# Antibody replacements against ribosomal protein L7Ae

The target was ribosomal protein L7Ae from Clostridium: MNNKFYNFLNITRKSGNVLIGYNKCEDAIKHGKMKLVMMTEDLSQNSKDKFTKYCYDRDITIIRDMDKEELNAYLCSKEIKIIGITDENMSNKLLDLWRTTNN

The starting antibody Fv, numbered sequentially along each chain, was: VH: EVQLLESGGGLVQPGGSLRLSCAASGFTIYNYTMSWVRQAPGKGLEWVSAILWGGDSTYYADSVKGRFTISRDNSKNTLYLQMNSLRDEDTAVYYCAKGVQVIGSHSLYDWGQGTLVTVSS VL: DIQMTQSPSSLSASVGDRVTITCQASQDIGKYLNWYQQRPGKAPKLLIFEANFLMTGVPSRFSGSGSGTDFTFTISSLQPEDIATYYCQQSKSYPLTFGQGTKLEIK

Modelled complex:
Amino acid sequence: MNNKFYNFLNITRKSGNVLIGYNKCEDAIKHGKMKLVMMTEDLSQNSKDKFTKYCYDRDITIIRDMDKEELNAYLCSKEIKIIGITDENMSNKLLDLWRTTNN
Amino acid sequence: EVQLLESGGGLVQPGGSLRLSCAASGFTIYNYTMSWVRQAPGKGLEWVSAILWGGDSTYYADSVKGRFTISRDNSKNTLYLQMNSLRDEDTAVYYCAKGVQVIGSHSLYDWGQGTLVTVSS
Amino acid sequence: DIQMTQSPSSLSASVGDRVTITCQASQDIGKYLNWYQQRPGKAPKLLIFEANFLMTGVPSRFSGSGSGTDFTFTISSLQPEDIATYYCQQSKSYPLTFGQGTKLEIK
Repeated sequence: MNNKFYNFLNITRKSGNVLIGYNKCEDAIKHGKMKLVMMTEDLSQNSKDKFTKYCYDRDITIIRDMDKEELNAYLCSKEIKIIGITDENMSNKLLDLWRTTNN
Repeated sequence: EVQLLESGGGLVQPGGSLRLSCAASGFTIYNYTMSWVRQAPGKGLEWVSAILWGGDSTYYADSVKGRFTISRDNSKNTLYLQMNSLRDEDTAVYYCAKGVQVIGSHSLYDWGQGTLVTVSS
Repeated sequence: DIQMTQSPSSLSASVGDRVTITCQASQDIGKYLNWYQQRPGKAPKLLIFEANFLMTGVPSRFSGSGSGTDFTFTISSLQPEDIATYYCQQSKSYPLTFGQGTKLEIK
């Protein structure tokens, strides 16, 4: 449905501004590089709670209910459960596109 | 450091109008859902209105719908509440509140200290 | 609209006591329930996010539990600085709604 969101997510990924996976996202958050965290609904509750606290403590926006099938279909990747955006302008654009379809 | 500073409260007669302001610092107001919450003297908390992050979508409590308008001026980083057709029951301390950054949750993290609105004939 | 019923409306307890406040939603809200503390003359402060997530800087004597419609807020060992009114709030949908509050006093 949100082709504009996922098209821009792919542009963001190709520009080197998407981190994929638990460890890379955790490291980027702790080193102050993270601007937006997005996770699928099937990420474990313990992992969701941990990242929610990390992002909350550091004023980082988090989305916790991405559709697993849409995300992975669009990125043509392994089973991705969590991604992070490290560029502020690209994170703001992705959030604007997310809002217009998931509000 | 996040700060929210309400102003514009005061004494007004029933049927009158008043505009509340909330000057925000330490964050960009456009990126957060912002709310007004009120508390009548000696009473509990009542949510009044919200304006959603990243846009102009708004929500209102039934008790104020059609009379109050929430808005923001992103260039001034300021939230507003225009209150028209005021009634005695609108007498309260009005708080400005910044939403959490957890998308899909409607939680109120940072609060101002409030501004008093008294509606009295 | 989702109605929030909070109990008791007031409570008096001694320092060191275990204090329990309950909150009931009129429909299933999952874990979307917050607890706020409001000290006399001050703005509310978010203590517990989404039923049981203790906010940073909040003492560990505070806790929350529950899901669905029934929620509990607990202070394990009451301290003098805990004099306040406590509110539950459902964070699931607009209009946002609060419980009536529980005024906590020290004997």

All structures and binding outcomes here were predicted by computation, and none was measured.

Round 1. The starting design, the first incumbent, received glycine in place of heavy-chain Tyr30, isoleucine in place of light-chain Phe49 and aspartate in place of light-chain Glu50. Tyr30 had grazed target Asp96 and Arg99, Phe49 had grazed target Thr52, and Glu50 had formed a salt bridge with target Arg64. Carrying these replacements, the binder was greatly impaired in predicted binding. It could not be placed reliably on the target, so contacts could not explain the loss.

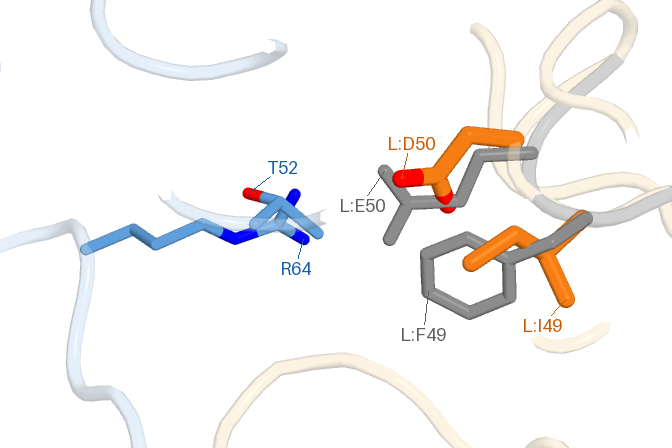
Light-chain Asp50 and Ile49 overlaid on the earlier pose near target Thr52 and Arg64, with old side chains gray, new ones orange and target residues blue. The close-ups each come from a single predicted structure, whose polar contacts are dashed; the text follows the consensus of the predictions, so the two can differ.

Round 2. The heavy chain took serine in place of Gly55 and arginine in place of Gln101, and the light chain phenylalanine in place of Lys31 and tryptophan in place of Tyr94. Only Gln101 had made substantial contact, lying against target Asp59 and Ile60 and hydrogen-bonding to Thr61 and the Ile62 backbone. Predicted binding got worse. Arg101 kept both hydrogen bonds but left Asp59 and Ile60, which may have contributed.

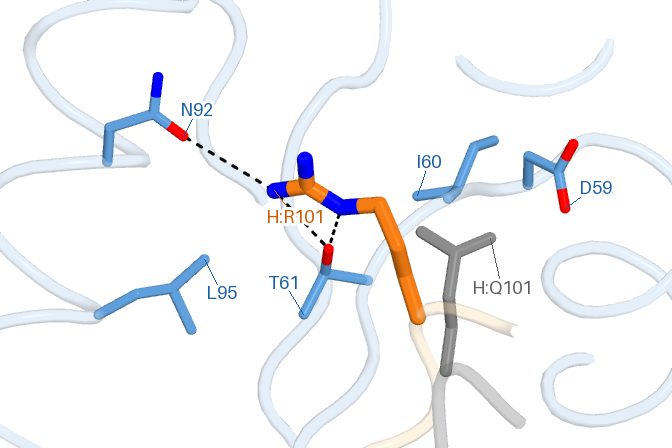
Arginine in place of heavy-chain Gln101, with target Asp59, Ile60 and Thr61.

Round 3. Arginine went in place of heavy-chain Asn31, which had only brushed target Asn92. The complex was predicted to be tighter, and the variant became the incumbent. Arg31 rested against Asn92 and formed a salt bridge with target Asp96. The longer, positive side chain probably helped by reaching an acidic group beyond the range of asparagine.

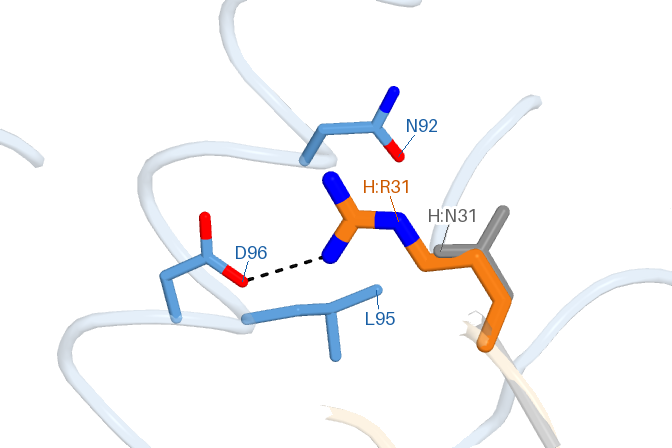
Arginine in place of heavy-chain Asn31, with target Asn92, Leu95 and Asp96.

Round 4. This round put threonine in place of heavy-chain Arg31, histidine in place of heavy-chain Leu52 and methionine in place of light-chain Phe49. On the target, Arg31 had engaged Asn92 and Asp96, Leu52 had skimmed Asn103, and Phe49 had leaned on Tyr56. The binder was predicted to bind far worse than the incumbent. Thr31 made no lasting contact, Met49 left Tyr56, and heavy-chain Lys98 lost its salt bridge to target Asp59. These losses probably added up.

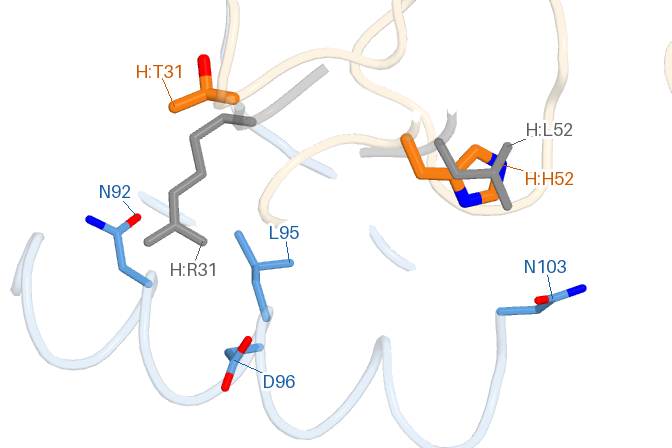
Heavy-chain replacements Thr31 and His52, with target Asn92, Asp96 and Asn103.

Round 5. The heavy chain took leucine in place of Trp53, arginine in place of Lys98 and glutamate in place of Ile103, and the light chain serine in place of Phe49. Respectively, these had contacted target Leu95, Trp98 and Arg99; Asp59; Thr61 through Ile63; and Tyr56. The modelled interaction lost much of its strength. Glu103 gained a salt bridge to target Arg99, but the binder shifted and the bridges to target Asp59 and Asp96 disappeared, apparently a poor exchange.

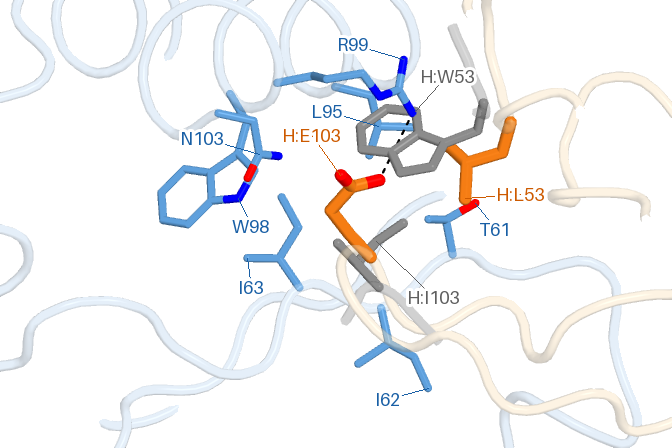
Heavy-chain replacements Glu103 and Leu53, with target Ile62, Ile63, Leu95, Trp98 and Arg99.

Round 6. Arginine went in place of light-chain Met55, which had rested against target Tyr56. Carrying it, the binder improved in predicted binding and became the incumbent. Arg55 only grazed Tyr56, so the contacts did not explain the gain. A positive charge may have suited the neighborhood of target Asp57 and Asp59, although no new salt bridge appeared.

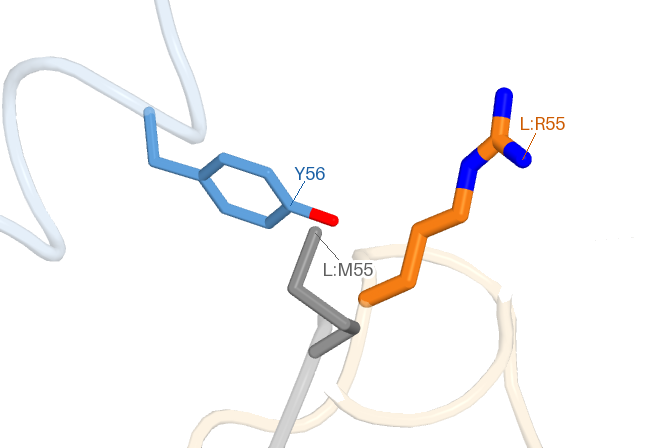
Arginine in place of light-chain Met55, with target Tyr56.

Round 7. The heavy chain received aspartate in place of Arg31, arginine in place of Leu52, phenylalanine in place of Trp53 and proline in place of Val102. Leu52 had lacked a steady partner, but Arg31 had contacted target Asn92 and Asp96, Trp53 target Leu95 and Arg99, and Val102 target Thr52, Tyr56, Ile62 and Arg64. Predicted binding got far worse. No dependable pose emerged to show why. Aspartate might have repelled Asp96, and proline might have distorted the CDR-H3 loop.

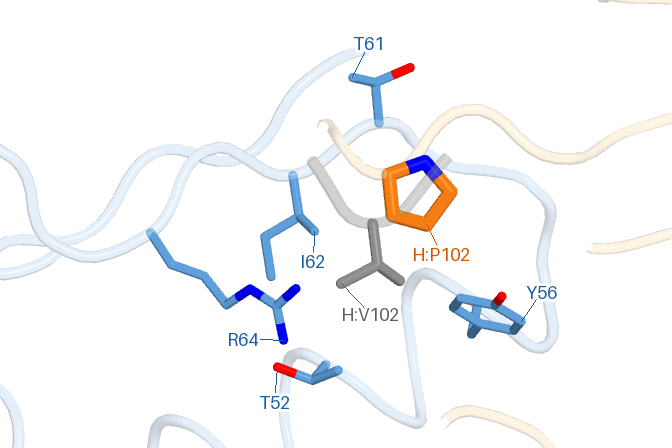
Proline in place of heavy-chain Val102, with target Thr52, Tyr56, Ile62 and Arg64.

Round 8. Asparagine went in place of heavy-chain Ile103, which had covered target Thr61, Ile62 and Ile63 and bonded backbone to backbone with Ile62. The complex was predicted to be much looser than the incumbent's. Asn103 still touched Ile63 and hydrogen-bonded to target Asp65 and the Arg64 backbone, but lost the Ile62 pairing. Heavy-chain Arg31 also lost its salt bridge. The new polar bonds apparently could not repay the loss of nonpolar packing and backbone pairing along the target strand.

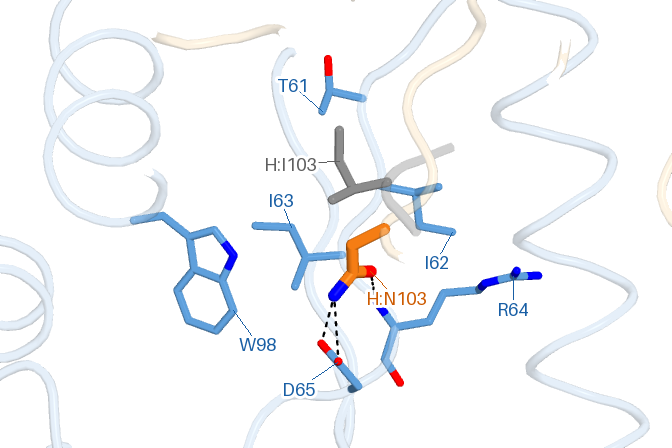
Asparagine in place of heavy-chain Ile103, with target Thr61 through Asp65.

Round 9. This round put alanine in place of heavy-chain Val100, lysine in place of heavy-chain Tyr109 and phenylalanine in place of light-chain Tyr32. The first two had pressed against target Tyr56, and the third had skimmed target Arg64. The binder was predicted to bind better and became the incumbent. Ala100 and Lys109 both stayed against Tyr56, and Lys109 added a hydrogen bond to its backbone and a salt bridge to target Asp59. That charge pairing plausibly helped, though no replacement was tested alone.

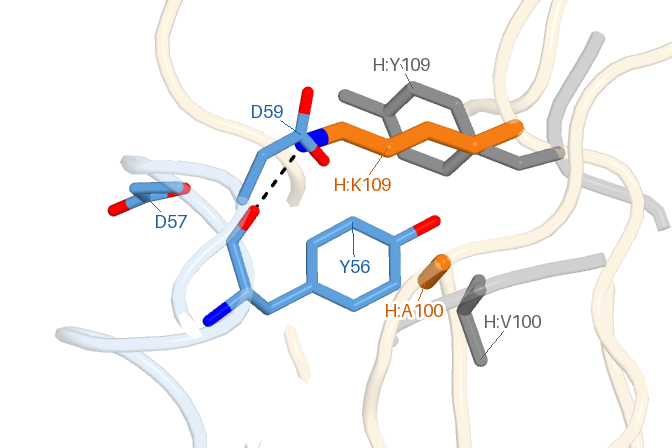
Heavy-chain replacements Lys109 and Ala100, with target Tyr56, Asp57 and Asp59.

Round 10. The heavy chain took serine in place of Arg31 and isoleucine in place of both Tyr32 and Ser105, and the light chain leucine in place of Thr56. On the target, Arg31 had hydrogen-bonded to Asn92, Tyr32 to the Asp59 backbone, and Thr56 to Lys53 and Asp57, while Ser105 had brushed Arg64. The modelled interaction lost strength. Ile105 settled against target Tyr56 and Arg64, but all those hydrogen bonds vanished, probably outweighing the added packing.

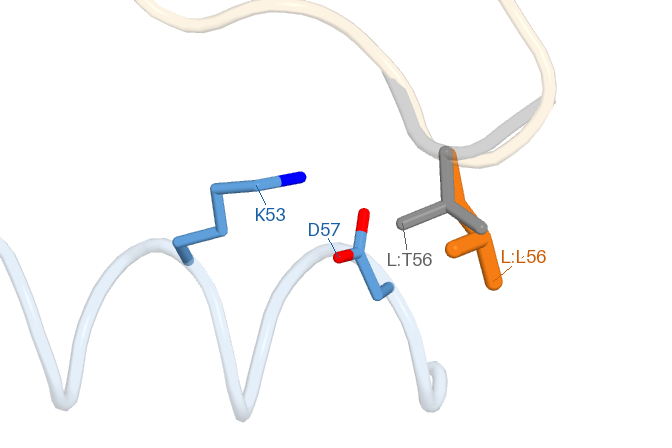
Leucine in place of light-chain Thr56, with target Lys53 and Asp57.

Round 11. Glycine went in place of light-chain Phe49, a framework residue that had leaned on target Tyr56. Carrying it, the binder was impaired in predicted binding relative to the incumbent. Gly49 scarcely reached Tyr56, and new contacts there from heavy-chain Ser107 did not compensate. The phenyl ring likely supplied useful packing despite lying outside the CDR loops.

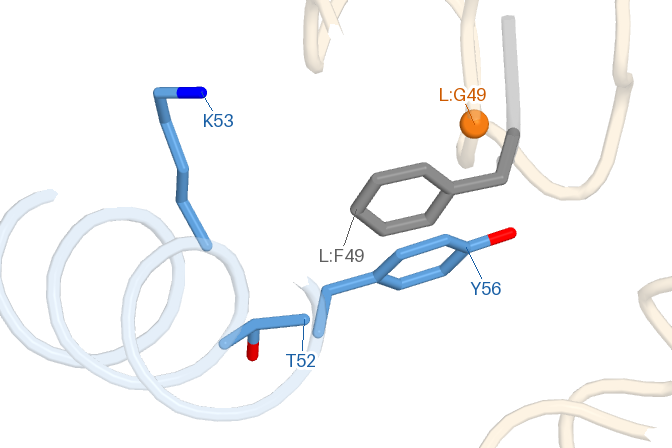
Glycine in place of light-chain Phe49, with target Thr52, Lys53 and Tyr56.

Round 12. Serine in place of heavy-chain Gly55, which had grazed target Arg99, was tried alone. Predicted binding stayed about where it was, and the incumbent was kept. Ser55 sat more closely against Arg99, while heavy-chain Arg31 lost its hydrogen bond to target Asn92. The two changes may have cancelled, or neither mattered much.

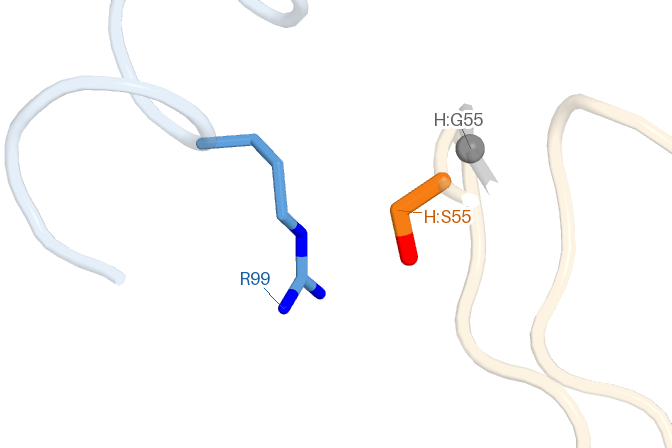
Serine in place of heavy-chain Gly55, with target Arg99.

Round 13. The heavy chain received alanine in place of Gly99 and arginine in place of Gln101, and the light chain tyrosine in place of Lys31 and leucine in place of Lys92. Only Gln101 had steadily touched the target, at Thr61 and the Ile62 backbone. The complex was predicted to be looser than the incumbent's. Arg101 kept those contacts and added target Asp59, while the others stayed unengaged, leaving the decline unexplained.

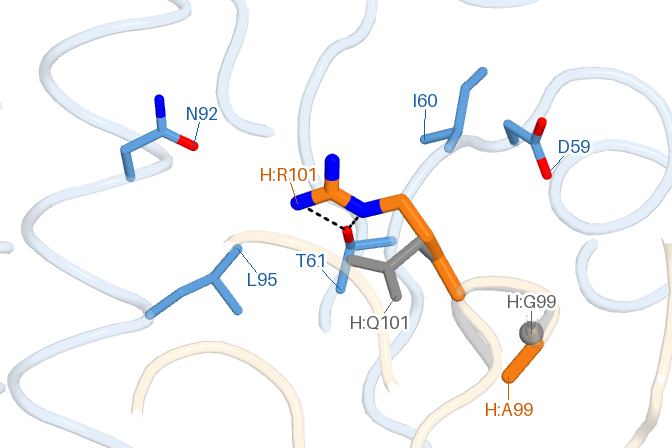
Heavy-chain replacements Arg101 and Ala99, with target Asp59, Ile60 and Thr61.

Round 14. The heavy chain took arginine in place of Tyr30, phenylalanine in place of Trp53, aspartate in place of Gly99 and alanine in place of Val102. Tyr30 had brushed target Asp96, Trp53 had covered target Leu95 and Arg99, Gly99 had lacked a partner, and Val102 had met target Tyr56, Ile62 and Arg64. The binder was predicted to bind better and became the incumbent. Arg30 formed a salt bridge with Asp96, Phe53 kept the packing and added a backbone hydrogen bond to Arg99, and heavy-chain Arg31 reached target Lys35, Glu88 and Ser91. Together these gains probably outweighed the thinner contact of Ala102.

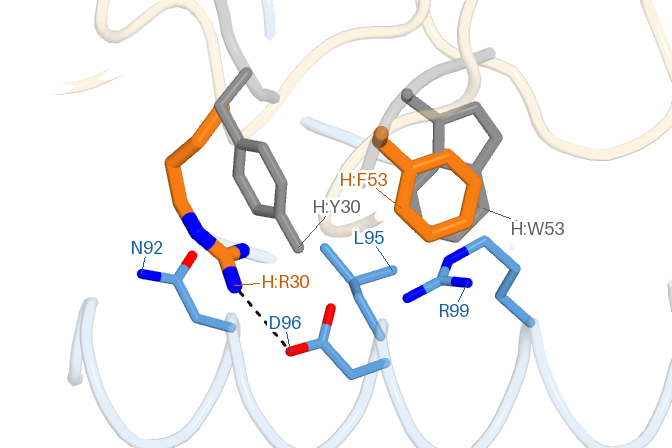
Heavy-chain replacements Phe53 and Arg30, with target Asn92, Leu95, Asp96 and Arg99.

Round 15. Arginine in place of heavy-chain Gln101 was tried alone. The glutamine had rested on target Thr61 and paired with the Ile62 backbone. The modelled interaction lost a great deal of strength against the incumbent. Arg101 kept both contacts and even hydrogen-bonded to Thr61, but heavy-chain Arg30 left target Asn92, and heavy-chain Arg31 lost its bonds to target Lys35 and Ser91. Extra bulk or charge may have been hard to accommodate here, consistent with rounds 2 and 13.

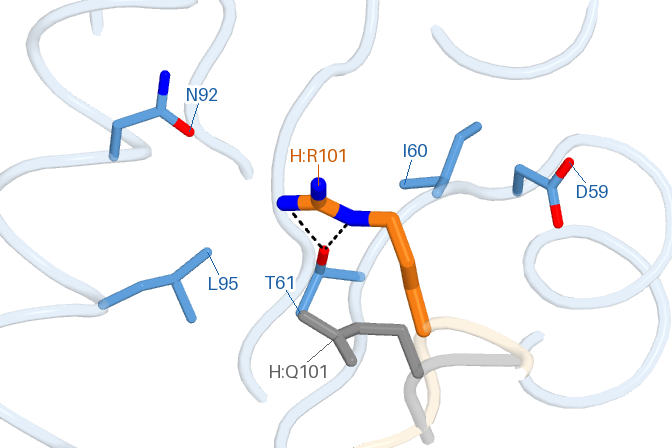
Arginine in place of heavy-chain Gln101, with target Thr61, Asn92 and Leu95.

Round 16. Tryptophan returned in place of heavy-chain Phe53, which had lain against target Leu95 and Arg99. Carrying it, the binder was impaired in predicted binding. Trp53 kept the Arg99 contacts but traded packing against Leu95 for a hydrogen bond to its backbone. The smaller ring apparently fitted this incumbent better, suggesting that phenylalanine had contributed in round 14.

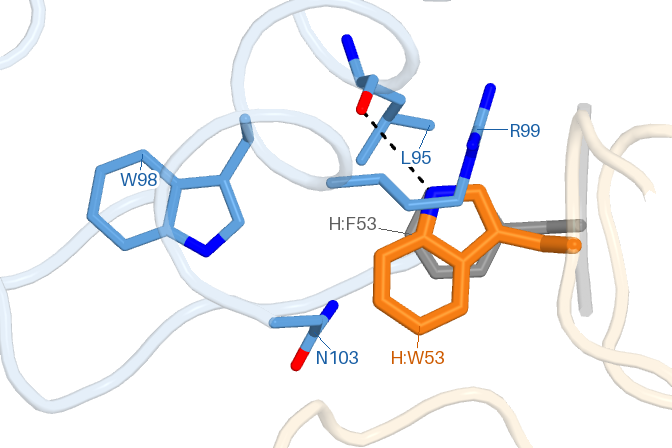
Tryptophan in place of heavy-chain Phe53, with target Leu95, Trp98 and Arg99.

Round 17. The heavy chain received alanine in place of Leu52, tyrosine in place of Phe53 and proline in place of Ile103, and the light chain tryptophan in place of its own Phe53. Respectively, these had contacted target Arg99; Leu95 and Arg99; Thr61 through Ile63; and Asp49, Thr52 and Lys53. Predicted binding got far worse. Pro103 retained only Ile63, and contact also thinned at heavy-chain Ala52 and light-chain Trp53. Proline has no backbone amide hydrogen to donate, so the lost pairing with target Ile62 was a plausible contributor.

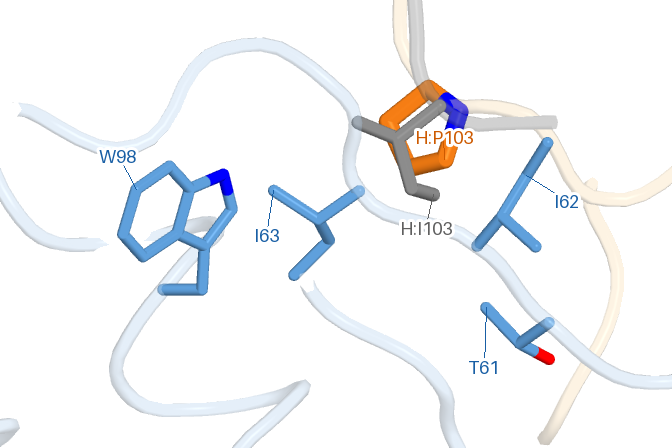
Proline in place of heavy-chain Ile103, with target Thr61, Ile62 and Ile63.

Round 18. The heavy chain took aspartate in place of Tyr32, alanine in place of Gly55 and alanine in place of Ser107. Tyr32 had held target Asp59 by packing and a hydrogen bond, Gly55 had skimmed target Arg99, and Ser107 had rested on target Tyr56. The complex was predicted to be much looser than the incumbent's. Neither Asp32 nor Ala107 kept a stable contact. Those losses, and perhaps repulsion between Asp32 and target Asp59, could account for the drop.

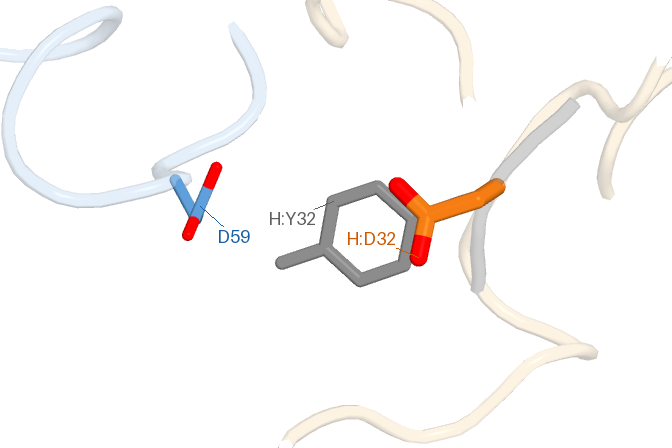
Aspartate in place of heavy-chain Tyr32, with target Asp59.

The best design overall came from round 14 and retained the replacements of rounds 3, 6 and 9. It was predicted to bind far better than the starting design, with a confidently modelled interface. Its sequence was: VH: EVQLLESGGGLVQPGGSLRLSCAASGFTIRRYTMSWVRQAPGKGLEWVSAILFGGDSTYYADSVKGRFTISRDNSKNTLYLQMNSLRDEDTAVYYCAKDAQAIGSHSLKDWGQGTLVTVSS VL: DIQMTQSPSSLSASVGDRVTITCQASQDIGKFLNWYQQRPGKAPKLLIFEANFLRTGVPSRFSGSGSGTDFTFTISSLQPEDIATYYCQQSKSYPLTFGQGTKLEIK

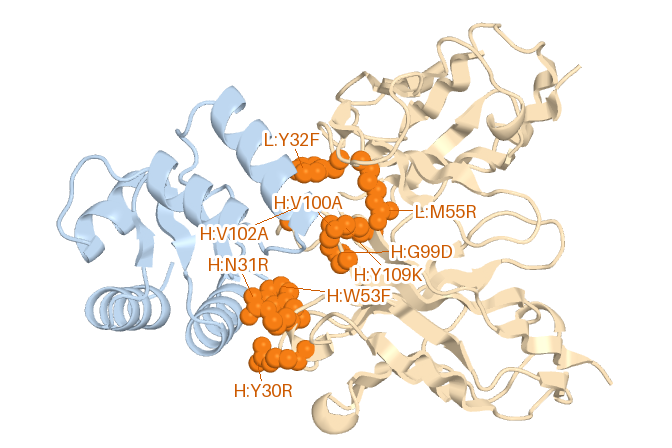
The whole final complex, with the target pale blue, the binder pale orange and side chains that differ from the start as orange spheres.

The predictions favored a binder that held three parts of this target. Along the target strand from Thr61 to Arg64, they favored heavy-chain Gln101 and nonpolar Ile103, both paired with the Ile62 backbone, while acidic light-chain Glu50 met Arg64. Around target Tyr56, Asp57 and Asp59, they favored an aromatic ring at light-chain position 49, and the best design also offered hydrogen bonds from light-chain Thr56 and heavy-chain Tyr32 and positive charges from heavy-chain Lys98 and Lys109. Arginine was preferred nearby at light-chain position 55, despite little direct contact. On the target helix from Glu88 to Arg99, they favored long, positive side chains at heavy-chain position 31 and probably 30, with heavy-chain Phe53 against Leu95 and Arg99.

Single replacements argued against arginine at heavy-chain 101, asparagine at heavy-chain 103, glycine at light-chain 49 and, in the final setting, tryptophan at heavy-chain 53. With less certainty, the combined rounds argued against proline in the strand-pairing stretch of CDR-H3, aspartate at heavy-chain 31 or 32 near the target's own aspartates, and giving up hydrogen bonds for nonpolar bulk.